Reading a nanobody interface on a bacterial 8-oxo-dGTP diphosphatase, one change at a time

The target is 8-oxo-dGTP diphosphatase from Verrucomicrobiales, an enzyme of the family that clears oxidised nucleotides before they can enter DNA. The binder is a nanobody, a single antibody domain that reaches its target mainly through three loops, CDR1, CDR2 and CDR3. Everything here, structures and binding effects alike, is computed; nothing was measured in a laboratory.

Target sequence: MINVVCAVIQDDDGRVMACQRSEHQSHAGKWEFPGGKVETGEDPRDALRREIREELGCEIEVGDRLPEVKHDYGDVAICLIPFVCRLGEGAEPVPHEHAAVRWLEEGDFPSLDWAEADIPIWRHWIGGQ

Starting nanobody: QVQLVESGGGLVQAGGSLRLSCAASGFTLSEYVTRWYRQAPGKEREWVAAIVRIRGRTYYADSVKGRFTISRDNAKNTVYLQMNSLKPEDTAVYYCNVKVKKNRYEETDYWGQGTQVTVSA

Predicted starting complex, target first:
């Protein structure tokens, strides 16, 4: 079981950032919350800040943990641990690993082709707002 | 073939400076996050600094902040670590790292051979 953190980044208007996998990534074109693997001995919140710096070039404020999603890809099983986040002061995110970034309103979530592990996360998000 | 080669290590007195280099072949460093790590004898490897793709923003461990500077020369496909005000505690083998991510859980780490830095009192 691999621990993976991801960021549900909310802006001041209540929109949430989603990132599209690039043509060079597994399951290209699918949408996901940005994040990555927790390294050995690393605090999950620190791992998330590190991953967002690397993927989007910005700082985030990491808030509450959301319910984790366990997902079995066959060859590997992951525990996807989401956190509610906000952009740090003066942050200007730029997607260098992802093909695109979108800010989603509540009605937009079902219209995207999400990575399977991320679906329970956004369903929980919109159901418990 | 992807290869990372560190150089620039050596013996230096406390308060001195060294500049480490990480030269890459087989891929373009500006397309990846490049990191420096270090490992002292009997200790776990620790992260030191990173330079990201986007605008070349830099990040540092608290123990080196204000003393070390990571930079990238895209024309030479090389990342540097300028180490100033060196302390005996900085003694370690320094490693250059590039992580290539397929997704949020699948990744390949590329490491150089390391370069020794020894800081005498």
């Amino acid at each position: 079981m691999i621990n993976v953190v991801c960021a549900v980044i909310q802006d001041d208007d209540g929109r949430v950032m989603a990132c599209q996998r690039s043509e060079h990534q597994s399951h290209a074109g699918k949408w996901e919350f940005p994040g990555g693997k927790v390294e050995t001995g690393e605090d999950p919140r620190d791992a998330l800040r590190r991953e967002i710096r690397e993927e989007l070039g910005c700082e985030i404020e990491v808030g509450d943990r959301l319910p984790e999603v366990k997902h079995d890809y066959g060859d590997v099983a992951i525990c996807l641990i989401p956190f509610v986040c906000r952009l740090g002061e003066g942050a200007e995110p730029v997607p260098h690993e992802h093909a695109a970034v979108r800010w989603l309103e509540e009605g937009d979530f079902p219209s995207l082709d999400w990575a399977e592990a991320d679906i329970p996360i956004w369903r929980h998000w919109i159901g418990g707002q | 073939q992807v290869q990372l080669v560190e150089s620039g290590g050596g013996l230096v007195q406390a308060g001195g400076s060294l500049r480490l280099s990480c030269a890459a072949s087989g891929f373009t460093l500006s397309e990846y996050v490049t990191r420096w790590y270090r490992q002292a004898p009997g200790k776990e490897r620790e992260w030191v600094a990173a330079i990201v793709r986007i605008r070349g923003r830099t990040y540092y461990a608290d123990s080196v902040k204000g003393r070390f500077t990571i930079s990238r020369d895209n024309a030479k496909n090389t990342v540097y670590l300028q180490m100033n005000s060196l302390k005996p505690e900085d003694t370690a083998v320094y490693y250059c790292n590039v992580k290539v991510k397929k997704n949020r859980y699948e990744e390949t780490d590329y490491w150089g051979q390391g370069t020794q830095v020894t800081v005498s009192a």

Residues are numbered straight along each chain as shown, not by an antibody scheme.

In the starting model, all three loops of the nanobody touch the target. In CDR1, the binder's V33 rests against the target's E54, and R35 forms a salt bridge with the same residue. In CDR2, I54 sits among the target's L56, G57, V94 and H96, R55 pairs with E92, R57 hydrogen-bonds to the backbone of G57, and Y59 leans on R53. CDR3 goes deepest. There K101 pairs with the target's E51 and E55, R104 pairs with E32 and D118, and Y105 lies against Y73, V76 and I78. The surface is rich in acids, with a few greasy patches between them. Each candidate below changes the incumbent, meaning the best design so far, and is compared with it.

The first candidate is V33T/R57Q/Y59T. It replaces the valine beside the target's E54, the arginine bonded to the backbone of G57, and the tyrosine on R53. If all three changes were made, would you call the result a stronger or weaker binder?

Result: Stronger, by a plain margin, as predicted. The nanobody shifts its pose. T33 now hydrogen-bonds to the backbone of the target's H96, T59 bonds to H96 and also touches G57 and V94, and Q57 rests on V94. A likely reason is that threonine, small and polar, can form hydrogen bonds that valine cannot. The three changes came together, so none can claim the gain alone. This candidate becomes the incumbent.

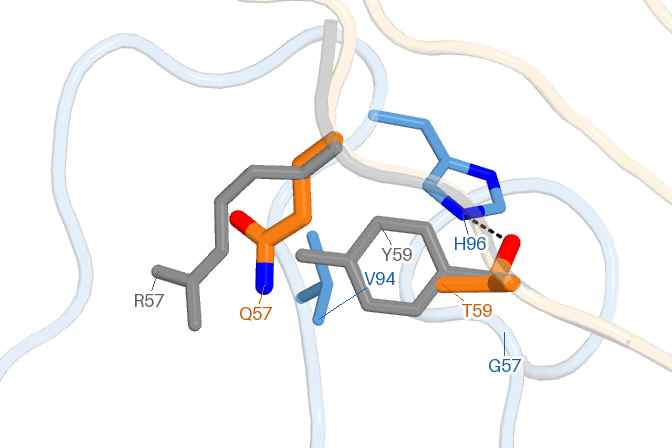
Close-up of Y59T and R57Q, with the old side chains gray, the new ones orange, and the target's G57, V94 and H96 blue. Here and below, any dashes link polar atoms that lie close in one sampled model; some don't hold up in repeat predictions, and the text doesn't count them.

Next comes Q57W/T59I/N103S. In the incumbent, Q57 touches the target's V94, T59 bonds to H96, and N103 in CDR3 hydrogen-bonds to S26. Is this set likely to make the binder stickier toward the target?

Result: No, likely much less sticky. W57 does reach the target's G57 and H96, even bonding to H96, but I59 moves over to R53, S103 has little hold on S26, and T33 loses H96 altogether. Isoleucine has no polar group in its side chain to replace the bond T59 made, which may be part of the loss. The incumbent stays.

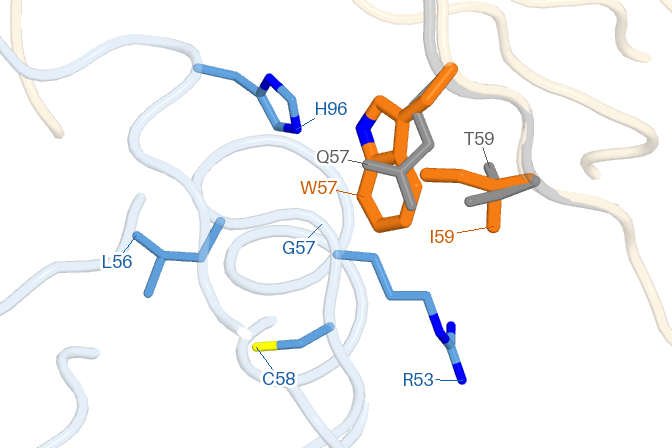
Close-up of T59I and Q57W, with the target's R53, L56, G57, C58 and H96.

Now consider A50P/V52P/R55L, all in CDR2. A50 only grazes the target's H96, V52 rests against H96, and R55 has no lasting contact. True or false: these changes would cost the binder some of its binding to the target.

Result: True, some binding is lost, according to the prediction. P52 still touches H96, while P50 and L55 touch nothing steadily. Nearby, the binder's Y37 loses its hydrogen bond to the target's E54, and W47 comes away from G57. Proline is a rigid residue, so two of them may disturb the loop, but the contacts explain the drop only in part. The incumbent stays.

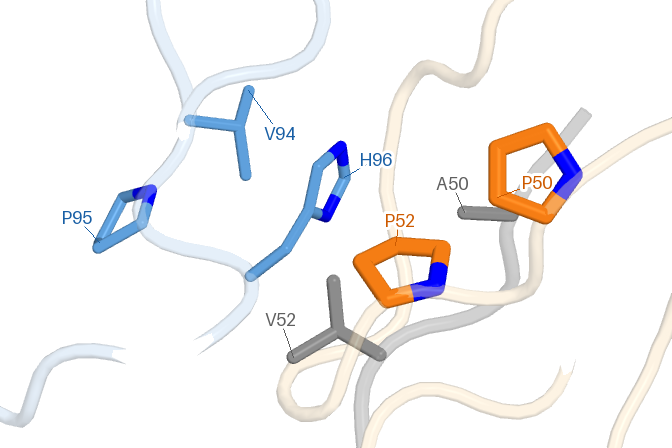
Close-up of V52P and A50P, with the target's V94, P95 and H96.

The next candidate is a single change, Q57I. Q57 lies against the target's V94, a greasy residue, and isoleucine is greasier than glutamine. Does Q57I strengthen the binding of the binder to the target?

Result: No, the predicted binding gets much weaker, and the model no longer places the nanobody on the target with any confidence. There are therefore no new contacts to read. Because Q57I is alone, the loss belongs to it. Perhaps this spot needs a polar side chain despite its greasy neighbour, though the contacts do not show why. The incumbent stays.

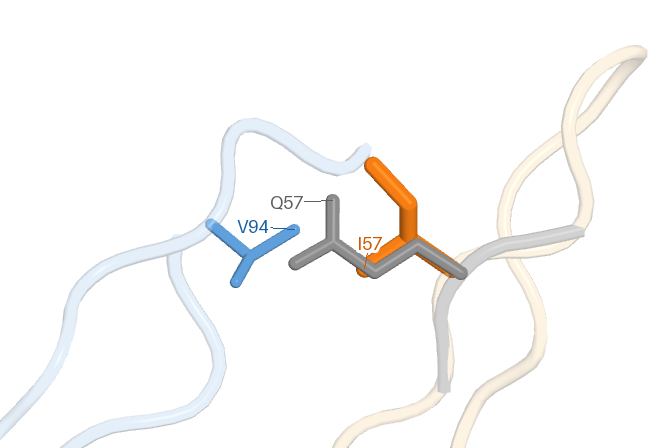
Close-up of Q57I, with the target's V94.

T33R/K101S/Y105Q touches two loops. T33 bonds to the backbone of the target's H96, K101 pairs with E51 and E55, and Y105 lies against I2, Y73, V76 and I78. Hey, T33R/K101S/Y105Q: good idea or bad idea for binding?

Result: Bad idea; predicted binding drops a long way, and no trustworthy placement remains. One plausible contributor is Y105Q, which puts a polar side chain where an aromatic one had met the target's greasy V76 and I78. With three changes at once, the blame cannot be divided. The incumbent stays.

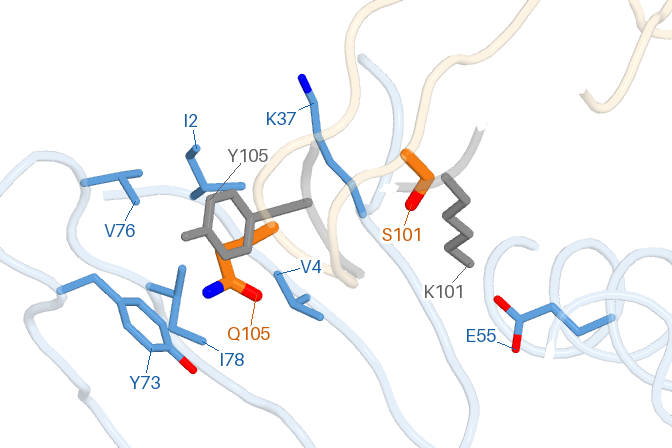
Close-up of Y105Q and K101S, with the target's I2, V4, K37, E55, Y73, V76 and I78.

In T33E/R104Y/Y105F, the same threonine becomes an acid. R104, which pairs with the target's E32 and D118 and bonds to the backbone of F33, becomes tyrosine, and Y105 loses only its hydroxyl. If these changes were made, would you call the result a stronger or weaker binder?

Result: Weaker, and by a large predicted margin; the model cannot settle on a pose. Position 33 has now failed with an arginine and with a glutamate, each time in company. A charge of either sign may be unwelcome there, where the small, neutral threonine fits. The incumbent stays.

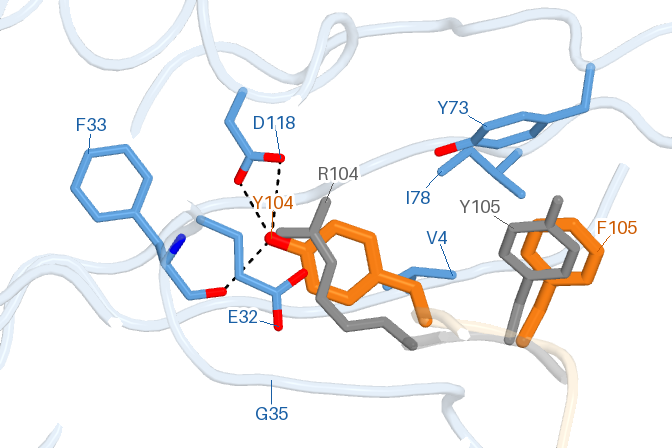
Close-up of R104Y and Y105F, with the target's V4, E32, F33, G35, Y73, I78 and D118.

R55G/Q57R/T59Y brings back the starting residues at 57 and 59 but keeps T33. R55 has no steady contact, Q57 touches the target's V94, and T59 bonds to H96. Is this set likely to make the binder stickier toward the target?

Result: No, likely less sticky. R57 and Y59 both hydrogen-bond to the backbone of the target's G57, and Y59 also sits on R53. The pose shifts, however, and T33 and residue 59 both lose their contact with H96. Losing those bonds may outweigh the new ones. The incumbent stays.

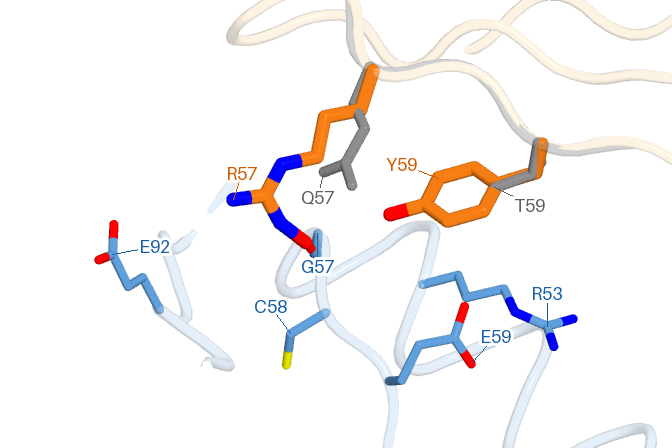
Close-up of T59Y and Q57R, with the target's R53, G57, C58, E59 and E92.

T59P tests one of those positions alone. T59 touches the target's G57, V94 and H96 and hydrogen-bonds to H96. True or false: T59P would cost the binder some of its binding to the target.

Result: True, binding is lost, in the prediction. P59 rests on the target's R53 instead, and T33 again loses H96 as the pose moves. R35 and Y37 find other acids, E54 and E39, without making up the difference. Proline's side chain cannot form the hydrogen bond that threonine's did, which probably matters here. The incumbent stays.

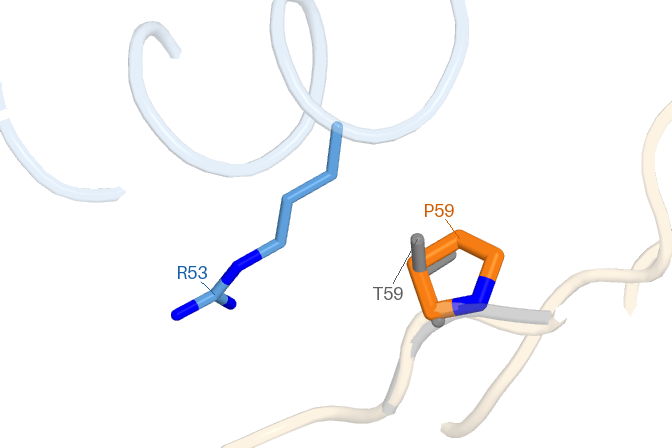
Close-up of T59P, with the target's R53.

R53N/R104V/Y105L removes two positive charges and an aromatic ring. R53 pairs with the target's E23, R104 with E32 and D118, and Y105 covers I2, Y73, V76 and I78. Does this set strengthen the binding of the binder to the target?

Result: No, predicted binding stays about the same. N53 only grazes H96, V104 touches V4 and G36, and L105 keeps V76 and Y73. Elsewhere, the binder's R55 gains a hydrogen bond to the backbone of P95. It is surprising that so many lost charge pairs cost so little, and the contacts do not fully account for it. With no gain, the incumbent stays.

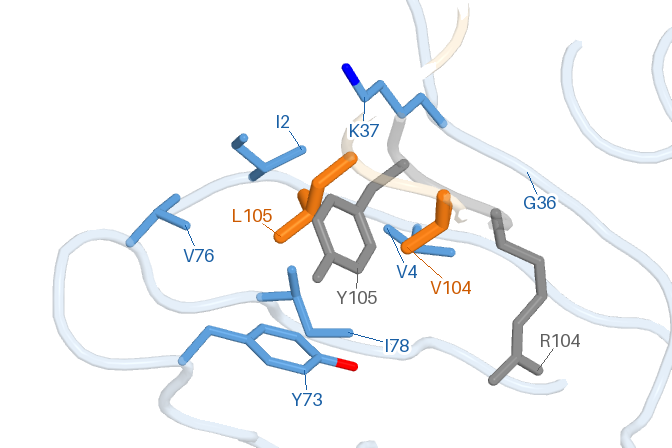
Close-up of R104V and Y105L, with the target's I2, V4, G36, K37, Y73, V76 and I78.

R35S/A50V/R104Q reaches into CDR1. R35 pairs with the target's E97 and bonds to the backbone of E54, A50 lightly meets H96, and R104 holds E32 and D118. Hey, R35S/A50V/R104Q: good idea or bad idea for binding?

Result: Bad idea; predicted binding falls heavily, and the pose is no longer dependable. R35S removes a positive charge that had faced an acid, a reasonable suspect, but the other two changes could share the blame. The incumbent stays.

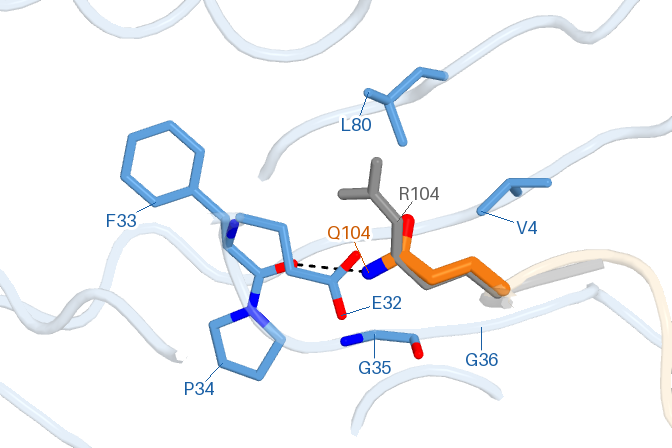
Close-up of R104Q, with the target's V4, E32, F33, P34, G35, G36 and L80.

T33D/R104K/Y105L keeps the positive charge at 104 and reuses the leucine at 105. T33 still bonds to the backbone of the target's H96, R104 pairs with E32 and D118, and Y105 covers the greasy patch. If these changes were made, would you call the result a stronger or weaker binder?

Result: Weaker, by a large margin in the prediction, with no reliable pose. Leucine at 105 was tolerated in an earlier set, so it need not be the cause. A charge at 33 has now accompanied three failures, which fits the idea that it is unwelcome, though no candidate isolates it. The incumbent stays.

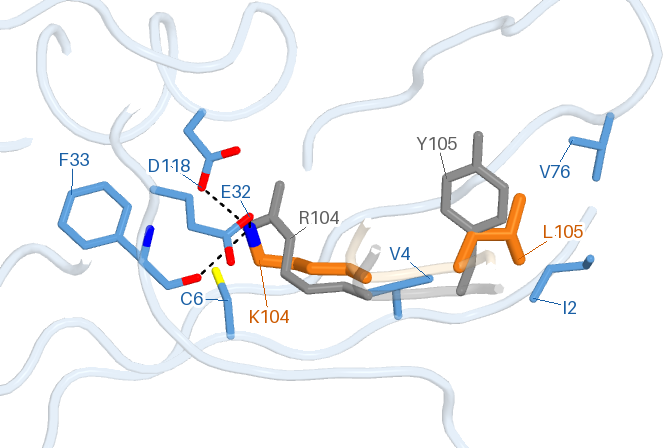
Close-up of R104K and Y105L, with the target's I2, V4, C6, E32, F33, V76 and D118.

K101N is a single change in CDR3. K101 looks well employed: it pairs with the target's E51 and E55 and bonds to the backbone of G35. Is K101N likely to make the binder stickier toward the target?

Result: Yes, likely much stickier. N101 hydrogen-bonds to the target's Q25 and E55 and rests against E97, while the binder's W47 and A50 now touch H96. A shorter, uncharged polar side chain may simply suit this spot better, but the contacts do not explain so large a gain after two salt bridges are lost. K101N is carried forward in the new incumbent.

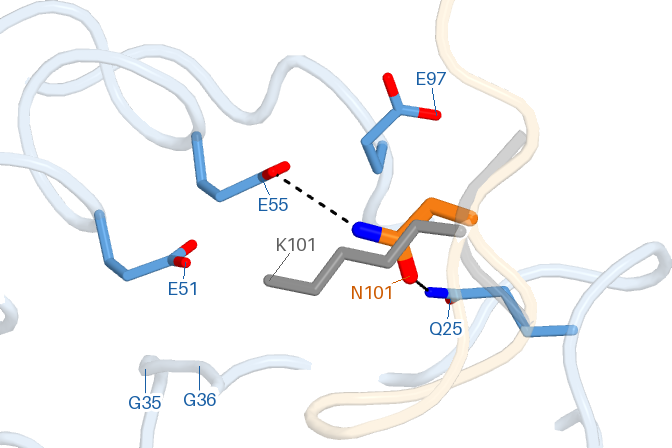
Close-up of K101N, with the target's Q25, G35, G36, E51, E55 and E97.

T33E/K99S/Y105F is built on that design. T33 bonds to the backbone of the target's H96, K99 lies loosely near E54, E55 and E97, and Y105 touches Y73, V76 and I78. True or false: this set would cost the binder some of its binding to the target.

Result: True, and the predicted loss is large, with the pose again uncertain. E33 may be at fault, since it puts a charge where threonine was neutral, but K99S and Y105F came with it. The incumbent stays.

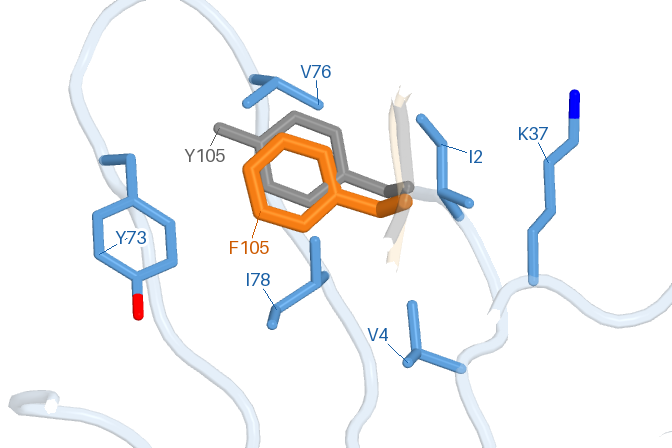
Close-up of Y105F, with the target's I2, V4, K37, Y73, V76 and I78.

N101D puts an acid at a position whose asparagine bonds to the target's Q25 and E55 and leans on E97. Two of those three neighbours are acids themselves. Does N101D strengthen the binding of the binder to the target?

Result: Yes, it plainly strengthens predicted binding. D101 itself has only light contact with the target's H24, Q25 and S26. The visible gain is next door, where the binder's K102 now forms salt bridges with E51 and E55. That pairing of opposite charges may be what pays, with D101 leaving room for it. N101D is carried forward.

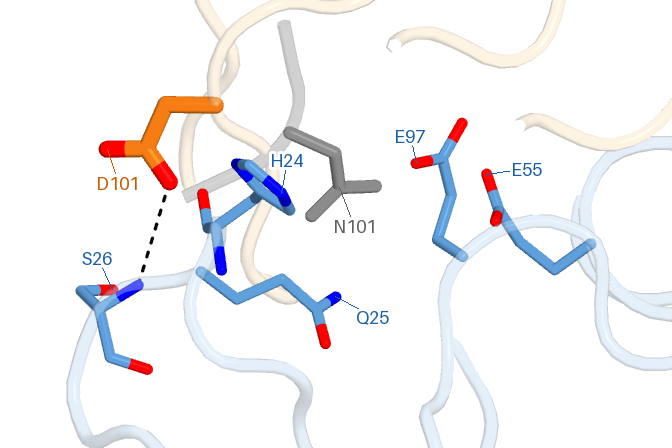
Close-up of N101D, with the target's H24, Q25, S26, E55 and E97.

D101Y swaps that small acid for a large aromatic residue. D101 makes little contact of its own, so there seems to be little to lose. Hey, D101Y: good idea or bad idea for binding?

Result: Bad idea; predicted binding drops. Y101 gains contact with the target's E55 and E97, yet K102 loses its salt bridge with E51 and R35 loses one with E55. The bulk of tyrosine may disturb the neighbours that do the work. The incumbent stays.

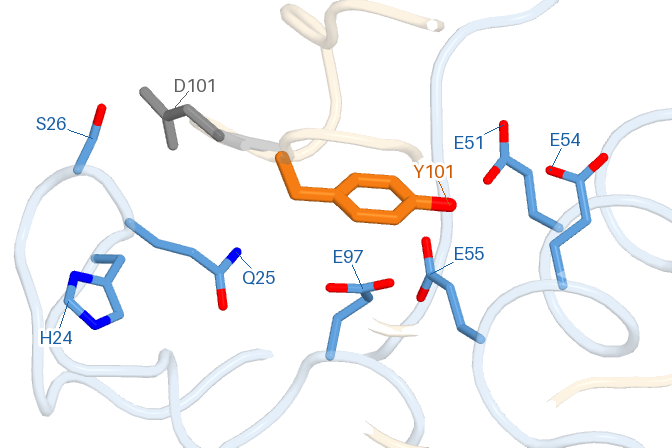
Close-up of D101Y, with the target's H24, Q25, S26, E51, E54, E55 and E97.

The best design overall is therefore the one carrying V33T, R57Q, Y59T and K101D relative to the start, and it is predicted to bind far better than the starting nanobody.

Final nanobody: QVQLVESGGGLVQAGGSLRLSCAASGFTLSEYTTRWYRQAPGKEREWVAAIVRIRGQTTYADSVKGRFTISRDNAKNTVYLQMNSLKPEDTAVYYCNVKVDKNRYEETDYWGQGTQVTVSA

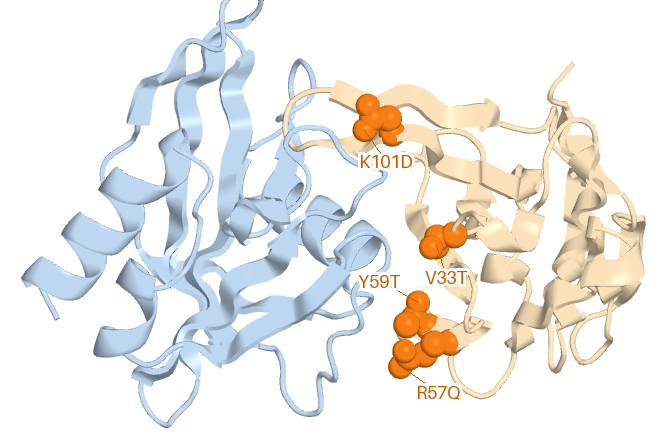
The whole final complex, with the target pale blue, the binder pale orange, and the side chains that differ from the start shown as orange spheres.

What does this target seem to want? The predictions favor a small, neutral, polar residue at 33 and threonine at 59, both engaging the target's H96. Proline at 59 is worse by itself, and isoleucine and tyrosine there did worse in company. At 57 they favor glutamine; isoleucine alone is strongly disfavored, even beside V94. At 101 they favor a short polar side chain, asparagine over lysine and aspartate over both, while tyrosine is worse. Serine there failed only alongside other changes, so it remains unsettled.

Around these, positive charge at 35 and 102 suits the target's acids, E97 and E55 for the first, E51 and E55 for the second. R35 was changed only in company, and K102 never was. R104 and Y105 make many contacts, with E32 and D118 and with V76 and I78, yet valine and leucine together were tolerated there once, so neither looks strictly essential. The things to avoid are charges at 33, prolines in CDR2 and bulk at 101, with the first resting only on combined changes. The broader lesson is that a side chain's own contacts can mislead: K101 had plenty and was better replaced, while D101 has few and seems to help its neighbour.